# Fitting an antibody Fv to a loop-rich site on a VOC family protein

The site posed a mixed chemical problem. Flexible loops placed acidic side chains and glycine backbone beside methionine, proline and aromatic surfaces, so a binder had to cover greasy patches while accommodating nearby polar groups. The target was a VOC family protein from Sphingomonas, possibly a single domain of it. All structures and binding effects described here were computed, and none was measured.

Target sequence: MPVLSGSTVIAFLYTTDVERCIRWYGDVLALEARSRDEYGAELVVSGAPGAMVRVTALPSFTPSEHPVVGWDVPDMAAVGRALGDKGVRFTIYDGMGQDEHGICTSPDGKSRLAWFSDPDGNVLMLTETVR

Starting Fv: VH: EVQLVQSGPELKKPGASVKVSCKASGYTSSKYNMNWVRQAPGQGLEWMGWIFSPIGMITYADDFKGRFVFSLDTSVSTAYLQISSLKAEDTAVYYCERVDKGSNWGQGTLVTVSS VL: DIQVTQSPSSLSASVGDRVTITCITSTDGPIQLNWYQQKPGKVPKLLISGASNLQPGVPSRFSGSGSGTDFTLTISSLQPEDVATYYCLQIFNMLRTFGQGTKVEIK

Predicted starting complex, target first:
Amino acid sequence: MPVLSGSTVIAFLYTTDVERCIRWYGDVLALEARSRDEYGAELVVSGAPGAMVRVTALPSFTPSEHPVVGWDVPDMAAVGRALGDKGVRFTIYDGMGQDEHGICTSPDGKSRLAWFSDPDGNVLMLTETVR
Amino acid sequence: EVQLVQSGPELKKPGASVKVSCKASGYTSSKYNMNWVRQAPGQGLEWMGWIFSPIGMITYADDFKGRFVFSLDTSVSTAYLQISSLKAEDTAVYYCERVDKGSNWGQGTLVTVSS
Amino acid sequence: DIQVTQSPSSLSASVGDRVTITCITSTDGPIQLNWYQQKPGKVPKLLISGASNLQPGVPSRFSGSGSGTDFTLTISSLQPEDVATYYCLQIFNMLRTFGQGTKVEIK
């Protein structure tokens, strides 16, 4: 039996303000808070059964500069526009070769990539398979 | 105001290894990329690859996959290029370039590989 | 494979001449095309970013234009201090590719 047979993936995020975090992910990414208390919450991605994001409260923390969670999306441009309507822009990294919307294509040409941040500074990533 | 200072020239024999350093004065963060560029004597510029620290990505140009290794030590604001199994054709000036709202180049490090 | 073809490979012109260097890419719509100047014995210097954005401190006689696959660096009136090798750099799919360079000399 593989060691993680029957297991479910949990991505961990941290926040200094659980209620703000739940509101932002709900409003911006339509993630549903499934359980919550003063120490955290579980956020569910619609249409991805068994995958969840665990948000945990800390009195303070320094967010990682690297992406901590991401989603493979069917249409990067459409998601970028939807985020833009909610005031969220993809991060521009000088010299990376992103378009004016903050989207770039991987070296092998097979994936579109984009990054953005939540209010705590956690870095989020999107991928899209190029057809 | 970022300045890039590279280690001094190296004279090596074939088969040896070399490690070129590129120290940034001021702030080096994972928000910027650090490029490595080679220029053989009398030849043009050749992009070797980059470290893009904000997402932890390292990309090597095809001709530089294998013997060439980039690394970064943020505790001392220093990027490194290591070349193993040196060949005579590795004789070149090696530049580091940092992109941060512009372009900043190290002074170059001459690596000479000779018997 | 990404190919960036620069022309001419070298040129010789008189002070005051208009000089044009062309960079042709093998891919449509590069996100960025930059121009670099390397004077003899010096490190390269960025002149133009994003095809047409002149960098601070670069004389206004330098200009860049183009889109798609065809890009041009123009020196409107060549000066003695412009003796250098000029390189275009294409950024595409997170990869960077230098043109082979154009050596500019004064007759």

HC and LC denote the binder's heavy and light chains, numbered sequentially along each chain rather than by an antibody convention. Each mutant was built from and compared with the parent sequence, meaning the best design up to that point.

## 1. HC Ser30Ala/HC Asp100Glu/LC Leu95Ile

HC Ser30 in CDR-H1 hydrogen-bonded to target Glu65, HC Asp100 in CDR-H3 sat near the like charge of target Asp94, and LC Leu95 in CDR-L3 rested on target Pro107. Predicted binding was essentially unchanged, and the parent sequence stayed.

Alanine gave up the hydrogen bond, glutamate only grazed Asp94, and isoleucine kept the proline contact. The serine's bond may have been worth little, although opposing effects could have cancelled.

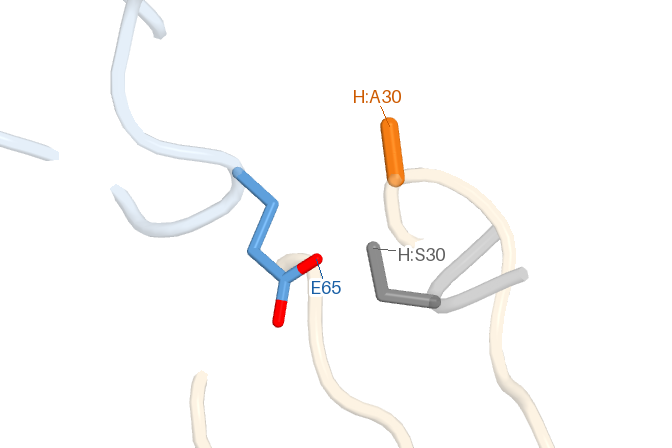
HC Ser30Ala is shown beside target Glu65, with the old side chain gray, the new one orange and the target blue. Each close-up shows one of several predicted models, with close polar atoms joined by dashes; a bond that most other predictions lack is treated as absent in the text.

## 2. LC Leu95Trp

This replacement put a large indole where LC Leu95 met target Pro107. It was strongly disfavored by the calculation and was dropped.

The mutant could not be placed on the target with confidence, so its contacts were unknown. A position that had accepted leucine and isoleucine perhaps lacked room for tryptophan.

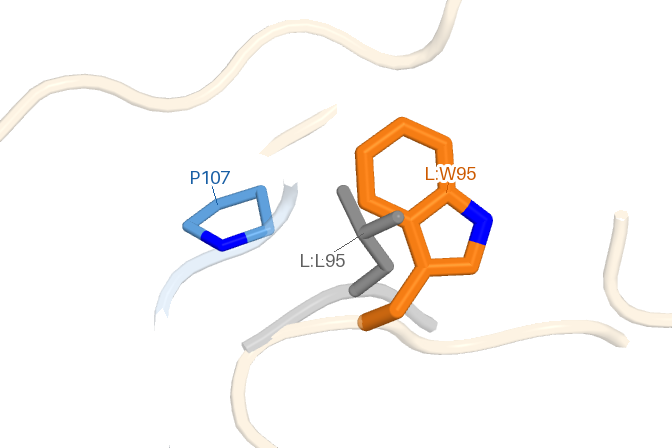
LC Leu95Trp is shown with target Pro107.

## 3. HC Pro54Val/HC Val99Leu/LC Asn93Arg

HC Pro54 in CDR-H2 touched target Tyr93, HC Val99 in CDR-H3 touched target Asp94, and LC Asn93 in CDR-L3 touched target Thr105. The mutant came out ahead in the prediction and became the parent sequence.

All kept their partners and added others. HC Val54 reached target Pro67 and formed a backbone hydrogen bond to target His66, plausibly because valine has the amide hydrogen that proline lacks. HC Leu99 reached target Gly95, and LC Arg93 reached target Gly109. Nearby, HC Phe52 and HC Ile55 gained target Trp115 and Met125, respectively. The broader fit probably helped, but no single replacement could be credited.

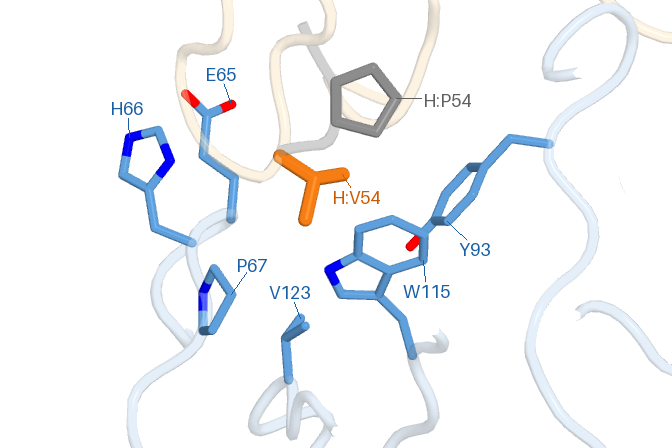
HC Pro54Val is shown among target His66, Pro67, Tyr93 and their neighbors.

## 4. HC Ile55Met/HC Leu99Tyr/HC Lys101Asn

HC Ile55 in CDR-H2 lay against target Pro67, Trp115 and Met125. In CDR-H3, HC Leu99 touched target Asp94 and Gly95, and HC Lys101 made a backbone hydrogen bond to Asp94. The combination was predicted to impair binding and was not kept.

The CDR-H3 contacts survived. HC Met55 traded target Met125 for Tyr93 and bonded to His66 through the backbone, while HC Ser53 lost its own bond to His66 and HC Phe52 left Trp115. A disturbed CDR-H2 was one possible cause, and removing a positive charge near Asp94 was another.

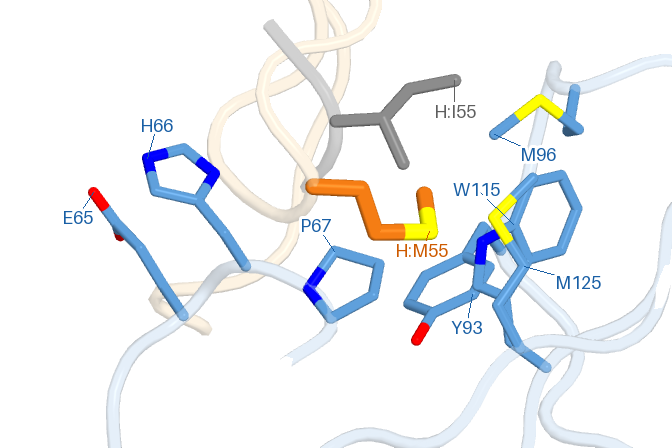
HC Ile55Met is shown with target residues including His66, Pro67, Tyr93, Trp115 and Met125.

## 5. HC Ser30Thr

Threonine added a methyl group to the serine that hydrogen-bonded to target Glu65. The replacement was predicted to be harmless but offered no gain, so the parent sequence stood.

HC Thr30 merely brushed Glu65. As the alanine mutant had suggested, this hydrogen bond seemed dispensable, perhaps because water served the glutamate equally well.

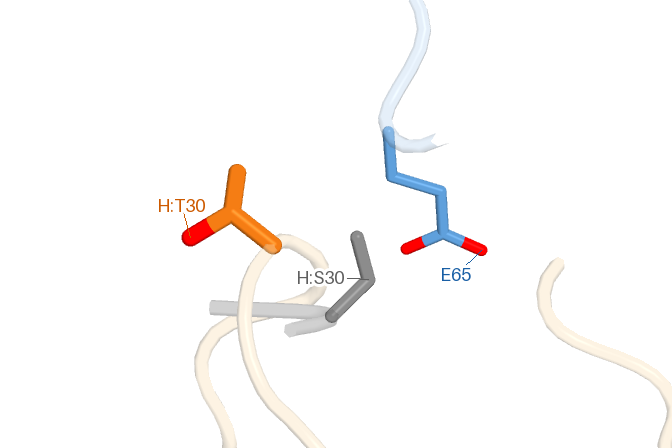
HC Ser30Thr is shown next to target Glu65.

## 6. HC Ser30Thr/HC Asp100Asn/LC Pro30Leu

HC Ser30 still bonded to target Glu65, HC Asp100 faced the negative charge of target Asp94, and LC Pro30 in CDR-L1 had no lasting partner. Predicted binding was improved, and all three replacements were carried forward.

HC Thr30 lost touch with the target, and HC Asn100 only skimmed Asp94. LC Leu30 reached target Asp99, while HC Met57 gained target Pro107. Since threonine alone had been neutral, the benefit probably came from relieved charge repulsion, the new leucine contact, or both.

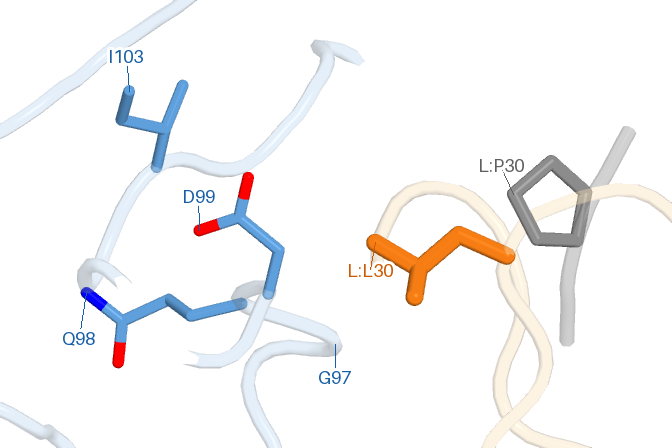
LC Pro30Leu is shown near target Gly97, Gln98, Asp99 and Ile103.

## 7. HC Phe52Gly/HC Asn100Gly/LC Leu30Phe

HC Phe52 in CDR-H2 nestled among target Tyr93, Met96 and Trp115. HC Asn100 lightly touched target Asp94, and LC Leu30 met target Asp99. This mutant fell far behind in the prediction and was discarded.

Neither HC Gly52 nor LC Phe30 held a steady contact, and HC Gly100 remained marginal. Removing the ring at HC position 52 probably left a hydrophobic gap, though the other replacements may have contributed.

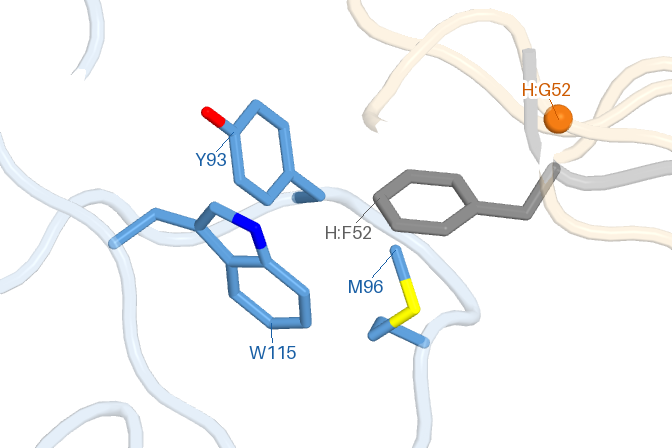
HC Phe52Gly is shown with target Tyr93, Met96 and Trp115.

## 8. HC Tyr32Leu/HC Phe52Leu/LC Leu30Met

HC Tyr32 in CDR-H1 touched target Tyr93, as did HC Phe52, which also met target Met96 and Trp115. LC Leu30 lay against target Asp99. The calculation heavily disfavored the set, leaving the parent sequence in place.

LC Met30 preserved its contact, but HC Leu32 lost the target and HC Leu52 scarcely reached Met96. Leucine apparently could not supply the broad, flat surface of one or both aromatic rings.

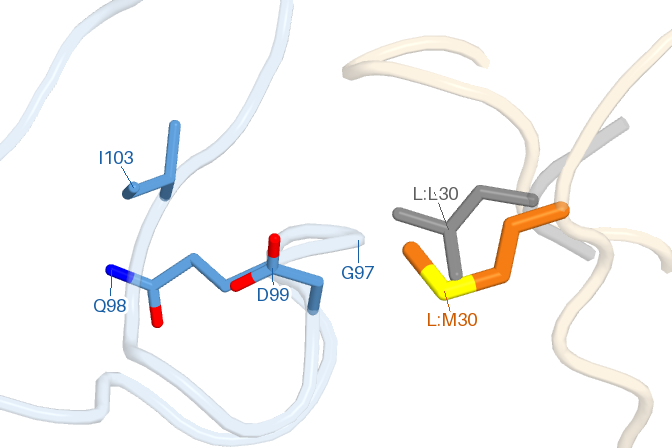
LC Leu30Met is shown beside target Gly97, Gln98, Asp99 and Ile103.

## 9. LC Arg96His

LC Arg96 in CDR-L3 hydrogen-bonded to the backbone of target Gly95. Replacing it with histidine was predicted to be helpful, and this mutant became the parent sequence.

Histidine kept the bond and also settled against the glycine. HC Trp50 gained contact with Gly95 too, while LC Met94 touched target Ser106 and formed a backbone-to-backbone hydrogen bond with target Met96. Glycine's lack of a side chain permits close approach, and the compact ring probably let the target loop sit more snugly.

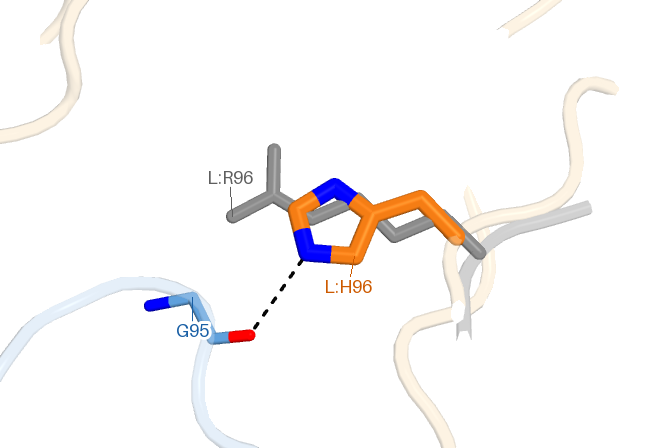
LC Arg96His is shown with target Gly95.

## 10. HC Trp50Ile

HC Trp50 in CDR-H2 covered target Gly95 and Met96. With isoleucine there, predicted binding was sharply reduced, and the replacement was rejected.

HC Ile50 hardly reached Gly95, and both HC Tyr32 and HC Phe52 lost target Tyr93. The wide indole seemed both to cover the loop and to support the neighboring contacts.

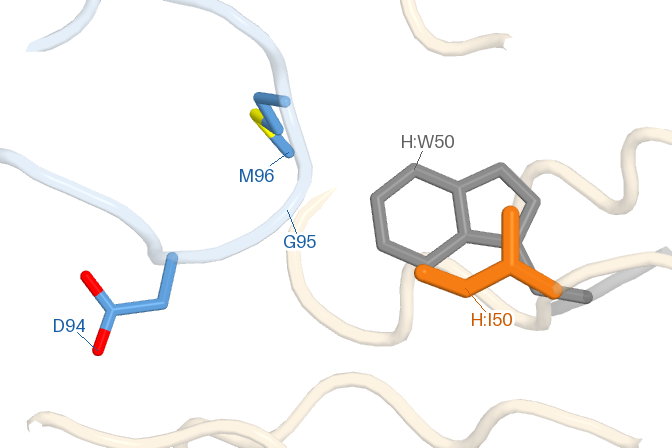
HC Trp50Ile is shown near target Asp94, Gly95 and Met96.

## 11. HC Phe52Trp

This replacement enlarged the ring lying among target Tyr93, Met96 and Trp115. It was predicted to be very harmful and was not retained.

HC Trp52 kept Tyr93 and Met96 but lost Trp115. HC Trp50 also left target Gly95, and LC Met94 left target Ser106. The extra bulk probably displaced the surrounding surfaces, suggesting that shape mattered as well as aromaticity.

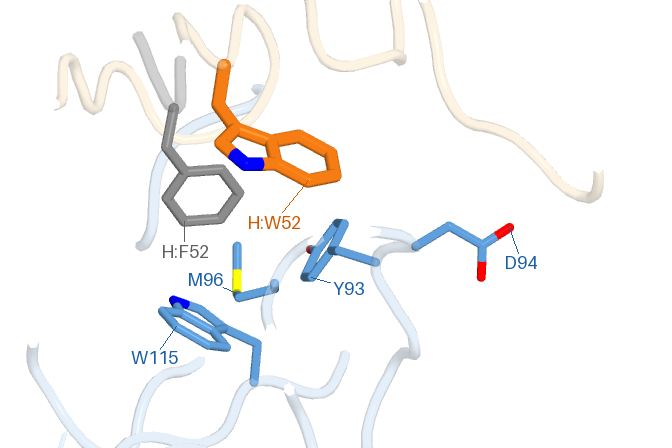
HC Phe52Trp is shown with target Tyr93, Asp94, Met96 and Trp115.

## 12. HC Tyr32Gln/HC Leu99Met/LC Met94Trp

HC Tyr32 touched target Tyr93, and HC Leu99 now only grazed target Asp94 and Gly95. LC Met94 bonded to the backbone of target Met96 and lay against that residue, Ser106, Pro107 and Leu113. The mutant came out about level in the prediction, so the parent sequence stayed.

HC Gln32 retained Tyr93, suggesting that a ring was not essential there, and HC Met99 touched Asp94. LC Trp94 kept the methionine's contacts and added target Cys104 and Thr105. The contacts did not explain why wider coverage brought no gain.

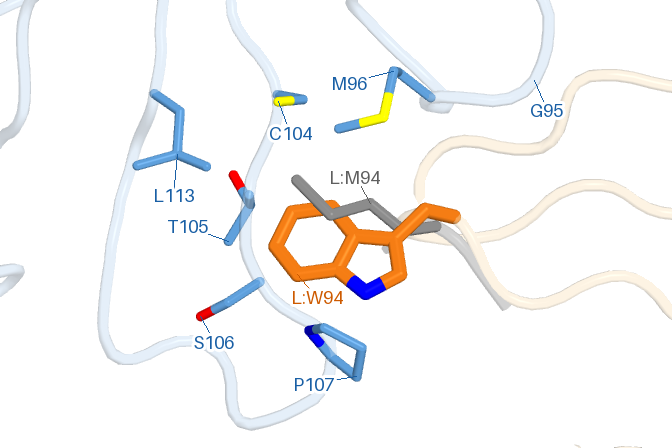
LC Met94Trp is shown among target residues including Met96, Cys104, Thr105, Ser106, Pro107 and Leu113.

## 13. HC Asn33Arg/LC Ile91Met/LC His96Asn

HC Asn33 in CDR-H1 made glancing contact with target Asp94. In CDR-L3, LC Ile91 and LC His96 both touched target Gly95, with the histidine bonding to its backbone. Together the replacements were predicted to impair binding severely, and none was kept.

HC Arg33 reached target Tyr93 and bonded to the Asp94 backbone, and LC Met91 retained Gly95. However, LC Asn96 lost the hydrogen bond, HC Tyr32 lost Tyr93, and HC Phe52 lost target Trp115. Crowding by arginine or the shorter reach of asparagine could have been responsible.

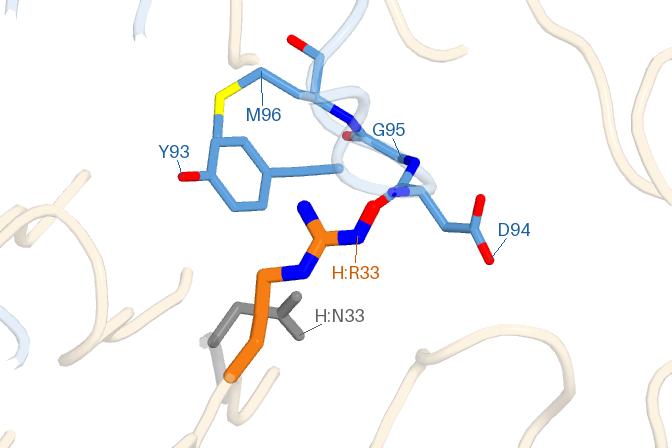
HC Asn33Arg is shown beside target Tyr93, Asp94, Gly95 and Met96.

## 14. HC Phe52Tyr/HC Leu99Phe/HC Lys101Arg

HC Phe52 contacted target Tyr93, Met96 and Trp115, HC Leu99 skimmed target Asp94 and Gly95, and HC Lys101 made its backbone bond to Asp94. Predicted binding was greatly reduced, and the parent sequence remained.

HC Tyr52 bonded to the Asp94 backbone but lost Trp115. HC Phe99 pressed against Asp94 and Gly95, and HC Arg101 kept the backbone bond. Elsewhere, HC Trp50 lost Gly95 and HC Val54 lost its bond to target His66. The added hydroxyl may have shifted CDR-H2, although its effect was not isolated.

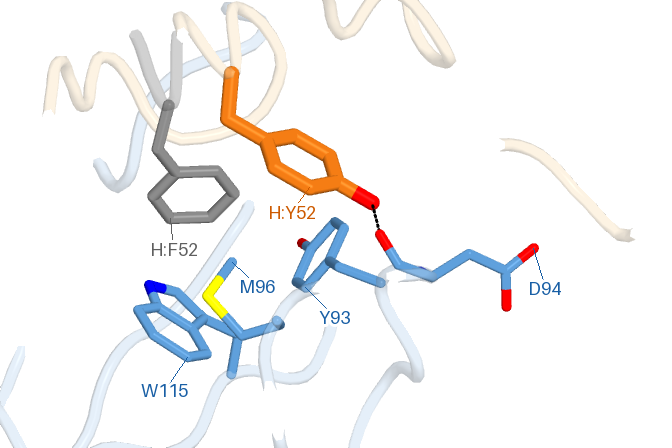
HC Phe52Tyr is shown with target Tyr93, Asp94, Met96 and Trp115.

## The resulting design

Mutant 9 was the best overall, with a confidently modelled interface and predicted binding far ahead of the start. It carried HC Ser30Thr/Pro54Val/Val99Leu/Asp100Asn and LC Pro30Leu/Asn93Arg/Arg96His.

Final Fv: VH: EVQLVQSGPELKKPGASVKVSCKASGYTSTKYNMNWVRQAPGQGLEWMGWIFSVIGMITYADDFKGRFVFSLDTSVSTAYLQISSLKAEDTAVYYCERLNKGSNWGQGTLVTVSS VL: DIQVTQSPSSLSASVGDRVTITCITSTDGLIQLNWYQQKPGKVPKLLISGASNLQPGVPSRFSGSGSGTDFTLTISSLQPEDVATYYCLQIFRMLHTFGQGTKVEIK

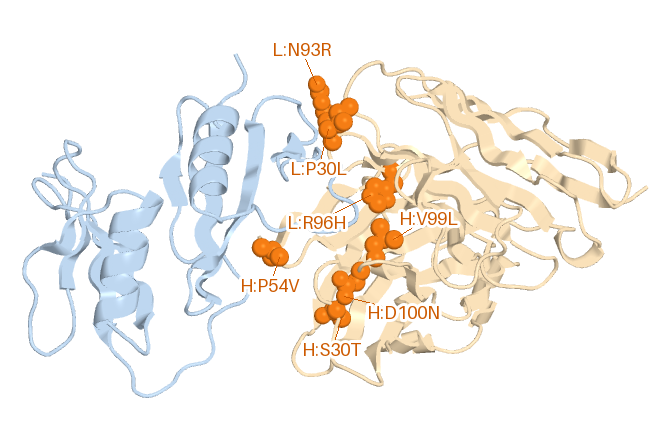
The final complex is shown with the target pale blue, the binder pale orange and the side chains that differ from the start as orange spheres.

## What the target wanted from a binder

The predictions favored close coverage of the target loop from Tyr93 to Met96. This called for a broad indole at HC Trp50, a plain phenyl ring at HC Phe52 that also reached target Trp115, and a compact hydrogen-bonding ring at LC His96. HC Lys101 and LC Met94 held the same loop through backbone hydrogen bonds.

Around this core, the favored design used branched aliphatic side chains: HC Val54 and HC Ile55 near target Pro67, LC Leu95 on target Pro107, and LC Leu30 beside target Asp99. It also had neutral HC Asn100 near target Asp94. Support for most of these choices came only from combined replacements. HC position 30 was tolerant, and LC position 94 accepted tryptophan in one combination.

The calculations argued against shrinking HC Trp50, placing tryptophan at LC position 95, or altering HC Phe52, where every mutant tried fell far behind. New hydrogen bonds did not rescue predicted binding when the core lost its fit.